The binder covers a patch of the YbjN domain-containing protein from Corynebacterium lizhenjunii made up of a helix, the loop after it and a neighboring strand. The helix offers acidic side chains at one end, small residues in the middle and a tryptophan at the other end.

Target sequence: MAKIQEVTIPRLAQACDELGMDYALIAAITDEDGPGAETPAVPEDSCQAEPADTARTVLQTGLPHLSIYCDLQEGTLSAFATWEGRLPATAEDEVAALLGDLNWDFIAPTLSYSLQEAPGPRAQEEIVISANRAMGVAEGLSMQQLRGFLDSAFDSFTQVFEYIAQALPAAVTWENNNA

The starting design is a helical minibinder of 69 residues: NSKEFSAAILRRFASSPEIMERFGEAYKDSFKDGVDYLQEVFGDEVDRKELKRNANVFLGIYKQYKANQ

At the acidic end, binder K52 and R53 form salt bridges with target D93 and E92, respectively. Binder F31 lies over target A96, A97 and G100, while binder Y27, K28, L59 and Y62 gather around target W104. Binder K63 hydrogen bonds to the target backbone at N103 and F106.

All structures and binding effects here are computed estimates that would need confirming by experiment. Every mutation is in the binder, and each mutant is built on and compared with the reference, meaning the best design so far.

The binder with G24I/K63E is predicted to underperform the reference by a wide margin. No reliable bound structure emerges, so the explanation has to come from the old contacts. G24, in binder helix 2, only grazes target W104 and may lack room for a branched side chain. In helix 4, K63E replaces a hydrogen bond donor with an acid ill suited to the target's backbone carbonyls. Either could be responsible, and neither is kept.

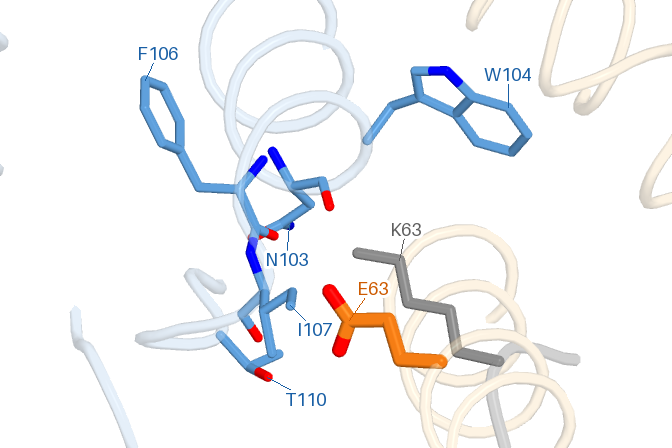
K63E laid onto the earlier pose near target N103, W104 and F106, with the old side chain gray, the new one orange and target residues blue. Each close-up shows one of several predicted models, with close polar atoms joined by dashes; the description keeps to bonds found in a majority of the models.

For K52F/R53Q, the predicted effect on binding is strongly unfavorable. These helix 4 mutations remove the positive charges paired with target D93 and E92, and glutamine has less reach toward target Y113 and L115, where the arginine rests. Lost charge pairing is a plausible cause, but the mutant cannot be placed with confidence and the two effects cannot be separated. The reference stands.

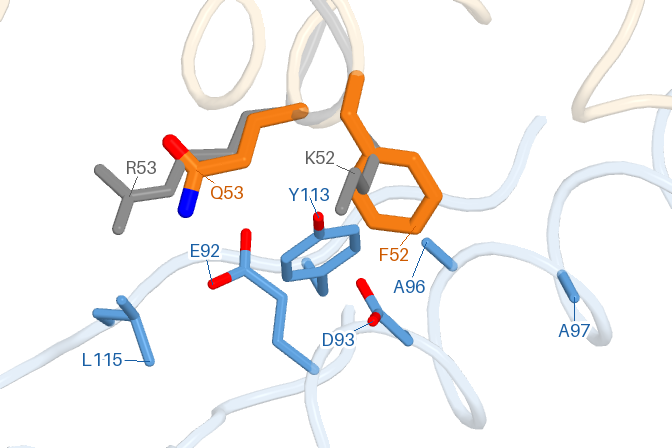
K52F/R53Q laid onto the earlier pose, with target E92, D93, A96, Y113 and L115.

Predicted binding after K28I is reduced. Both lysine and isoleucine at this helix 2 position lie against target W104, so the contacts don't explain the drop. Perhaps the long, flexible lysine fits the indole ring better than a branched side chain does. K28 stays.

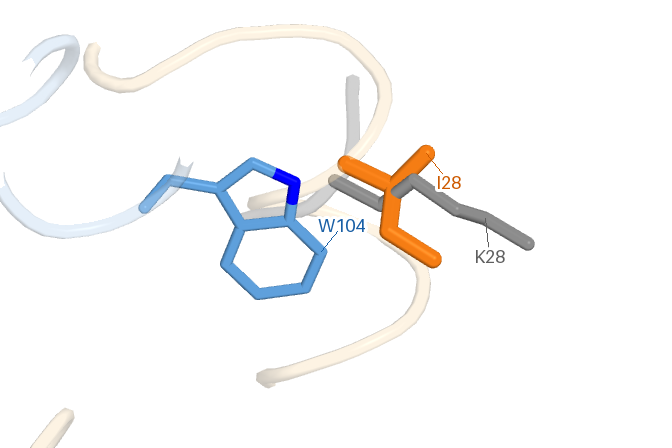
K28I beside target W104.

Benchmarked against the reference, Y62S ranks far lower for predicted binding. The tyrosine in helix 4 rests against target W104, whereas the serine mutant has no dependable pose. Serine is much too short to replace an aromatic ring, which suggests that covering this part of the tryptophan matters. Y62 is retained.

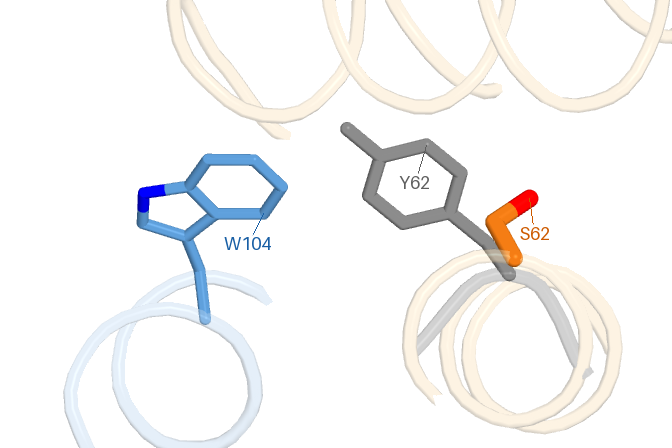
Y62S laid onto the earlier pose beside target W104.

The binder with E4R/F5I is predicted to outbind the reference. Both positions are in the loop near the binder's N terminus, and neither holds a steady target contact before or after, so the contacts offer no explanation. The more positive net charge might suit an acidic target, but that is a guess. Both mutations go into the new reference.

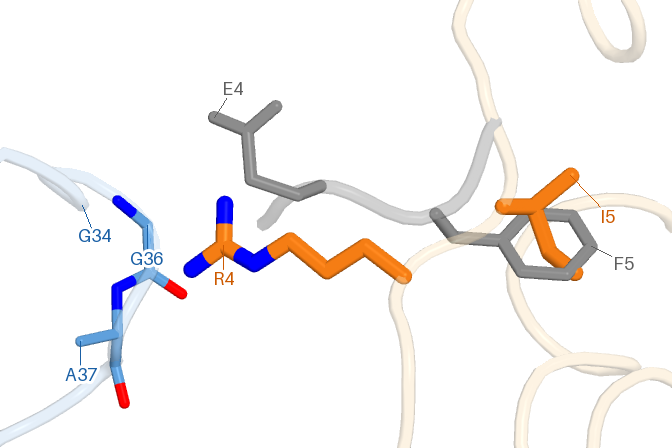
E4R/F5I, with the old binder laid onto the new pose and target G34, G36 and A37 drawn.

For K52L, the computed call on binding is favorable. Leucine gives up the salt bridge to target D93 but stays against target A96, and nearby binder K49 now pairs with D93. The likely benefit is a nonpolar partner for the alanine's methyl group, with the acid still compensated by a neighbor. K52L is carried forward.

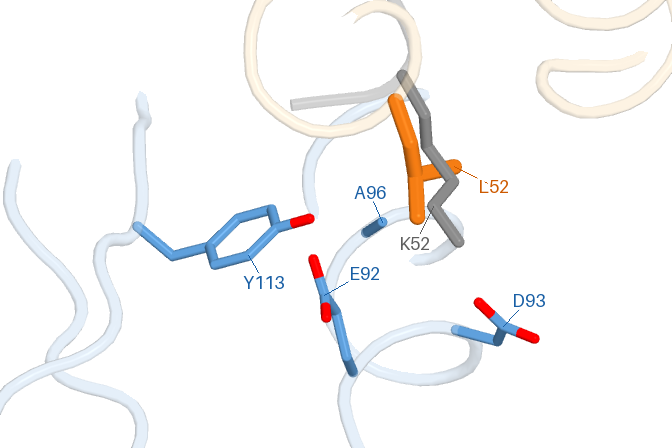
K52L among target E92, D93, A96 and Y113.

Expected binding after F31I/N56Y is sharply reduced, and no trustworthy pose is found. In the reference, F31 in helix 3 covers target A96, A97 and G100, a flat stretch that should suit a broad ring better than an isoleucine. N56 in helix 4 just brushes target N103, T110, L111 and S112, where a tyrosine could be too bulky. Lost coverage, crowding or both may be at work, and the pair is dropped.

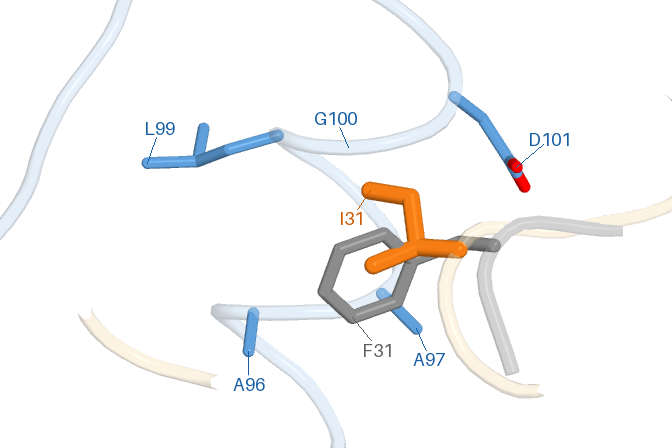
F31I laid onto the earlier pose over target A96, A97 and G100.

Set against the reference, N1Q/N56S ranks higher for predicted binding. Binder position 1 has no lasting target contact in either form, and S56 skims the same target residues as the asparagine. A smaller side chain may sit more easily next to the target strand, although the contacts show no clear cause and neither mutation is tested alone. This mutant becomes the reference.

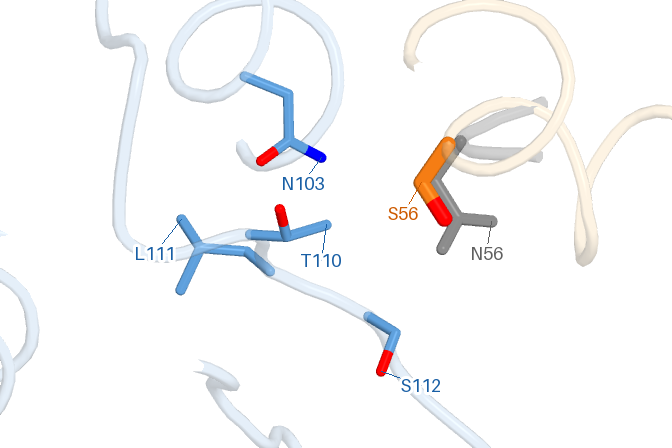
N56S near target N103, T110, L111 and S112.

The binder with K28E/L52D is expected to fall far short of the reference. By now binder L52 rests against target E92 as well as A96, so aspartate would replace a nonpolar contact with a negative charge beside the target's acids. K28E also reverses the charge next to target W104. Repulsion is a reasonable reading, but with no credible pose and two changes at once it remains an inference. Neither is adopted.

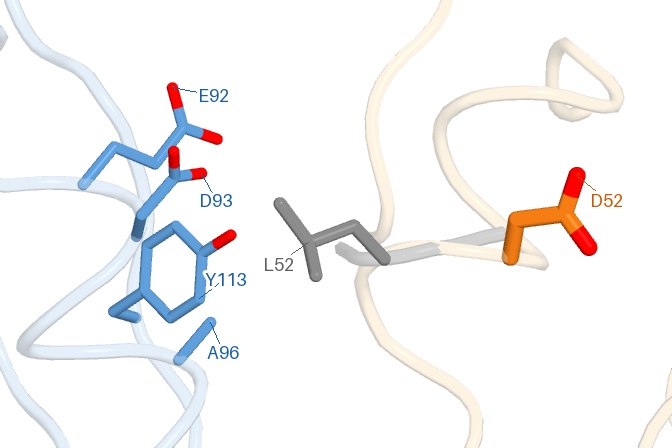
L52D with target E92, D93, A96 and Y113.

The modelled verdict on R53D/K63R is strongly unfavorable for binding, and the complex is too uncertain to read new contacts from. Binder R53 normally pairs with target E92 and leans on target Y113, whereas aspartate is short and would be repelled by that glutamate. K63R preserves charge and hydrogen bond donors, making it chemically the milder change, though this pair alone cannot assign blame. The reference is unchanged.

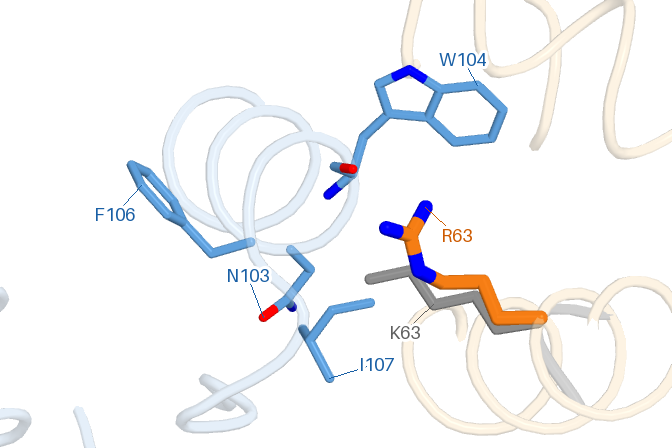
K63R laid onto the earlier pose near target N103, W104, F106 and I107.

Computed binding after F31R/L59M is greatly reduced, with no convincing placement on the target. Arginine would put a charge on the alanine and glycine surface that F31 covers. Methionine would bring a more flexible chain to where L59, in helix 4, meets target N103 and W104. Both replacements of F31 so far accompany large predicted losses, but each comes with a second mutation. F31 and L59 stay.

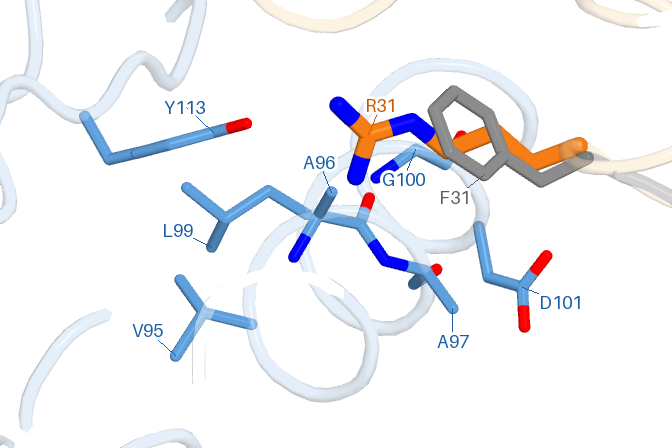
F31R laid onto the earlier pose over target A96, A97, G100 and D101.

Compared with the reference, K28A/L59A ranks far lower for modelled binding. A28 hardly reaches target W104, and A59 still touches W104 but loses target N103. The changes spread: binder K63 loses its backbone hydrogen bonds, and binder R53 leaves target Y113. New contacts appear, with binder L52 against target D93, binder K63 against W104 and a backbone hydrogen bond from binder F31 to target D101, but they evidently don't compensate. Trimming both side chains seems to let the interface shift, and the mutant is discarded.

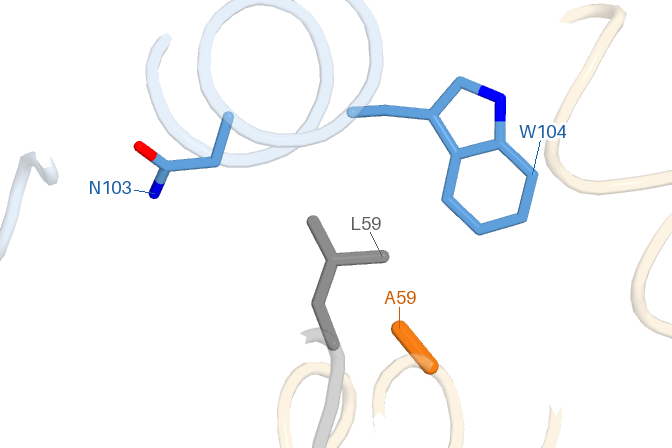
L59A beside target N103 and W104.

The binder with K63R alone is predicted to roughly match the reference. Arginine keeps the hydrogen bond to the backbone of target N103, trades the one at F106 for one at W104, and also lies against that tryptophan. Either basic donor appears acceptable here, which points to R53D as the main problem in R53D/K63R. With no clear gain, the reference keeps its lysine.

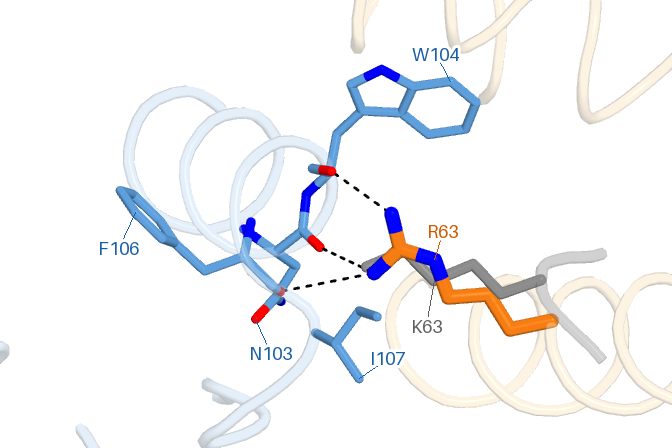
K63R with target N103, W104, F106 and I107.

For G24A/L52R, the predicted call is strongly unfavorable. Locally things look fine: A24 now presses on target W104, and R52 forms a salt bridge with target D93 while still touching A96. However, binder Y62 comes off W104, and binder K49 loses its salt bridge with target E92, its partner in the current reference. The added methyl may displace the tyrosine, and the arginine may disturb the neighboring lysine, but their shares are unknown. Both are left behind.

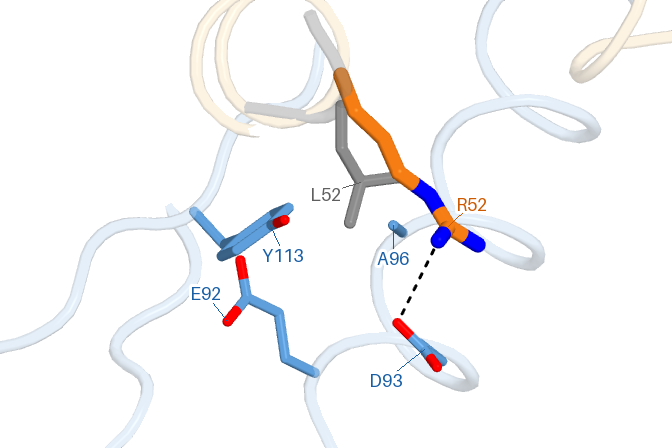
L52R among target E92, D93, A96 and Y113.

Predicted binding after Y27Q/K49R is much reduced. In helix 2, Y27 hydrogen bonds to the backbone of target G100 and lies against both G100 and W104, while glutamine retains only the W104 contact. R49 in helix 4 preserves the salt bridge with target E92. That makes the lost tyrosine the likelier cause, though it is not isolated, and neither mutation is kept.

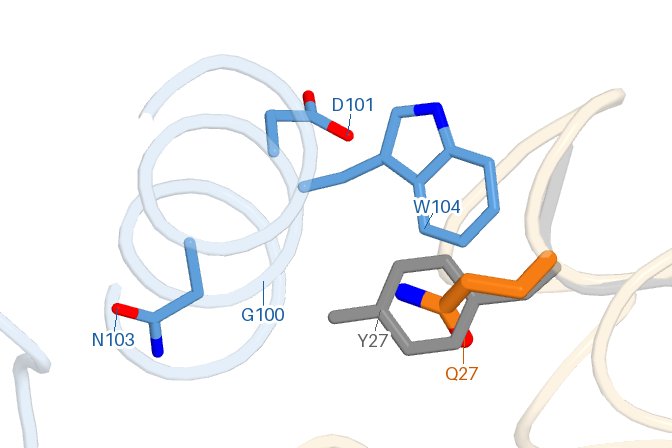
Y27Q near target G100, D101, N103 and W104.

The best design overall is N1Q/E4R/F5I/K52L/N56S, which has a confidently modelled interface and is predicted to bind far better than the start.

Final sequence: QSKRISAAILRRFASSPEIMERFGEAYKDSFKDGVDYLQEVFGDEVDRKELLRNASVFLGIYKQYKANQ

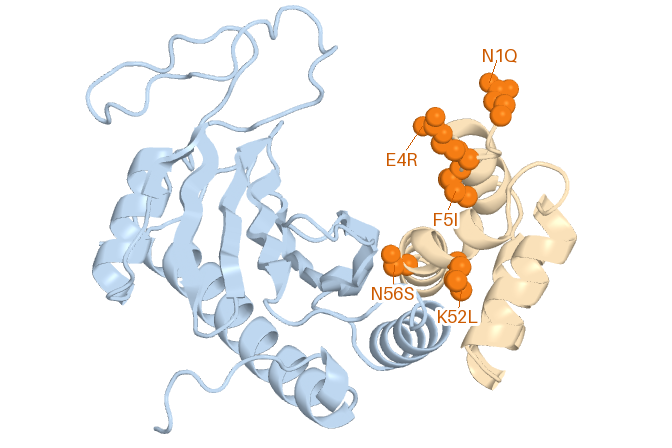
The final complex, with the target pale blue, the binder pale orange and side chains that differ from the start as orange spheres.

For this target, the predictions favor surrounding W104 with binder Y27, K28, L59 and Y62. Single mutations support tyrosine over serine at 62 and lysine over isoleucine at 28. The case for Y27, which adds a backbone hydrogen bond, for leucine at 59 and for the F31 ring over the flat middle of the target helix rests on contacts and paired mutations. Binder position 63 appears to want a basic donor for the target backbone, either lysine or arginine.

At the target's acidic end, the favored arrangement is positive charge at binder 49 and 53, pairing with target E92, and leucine at 52 against target A96. Small residues, glycine at binder 24 and serine at 56, look safest where the chains only just meet, and the N-terminal mutations accompany predicted gains without any steady contact. The predictions argue against acids at binder 28, 52, 53 or 63, although each was tried only as part of a pair. They also disfavor trimming the side chains around target W104, or adding a contact at the expense of an established one.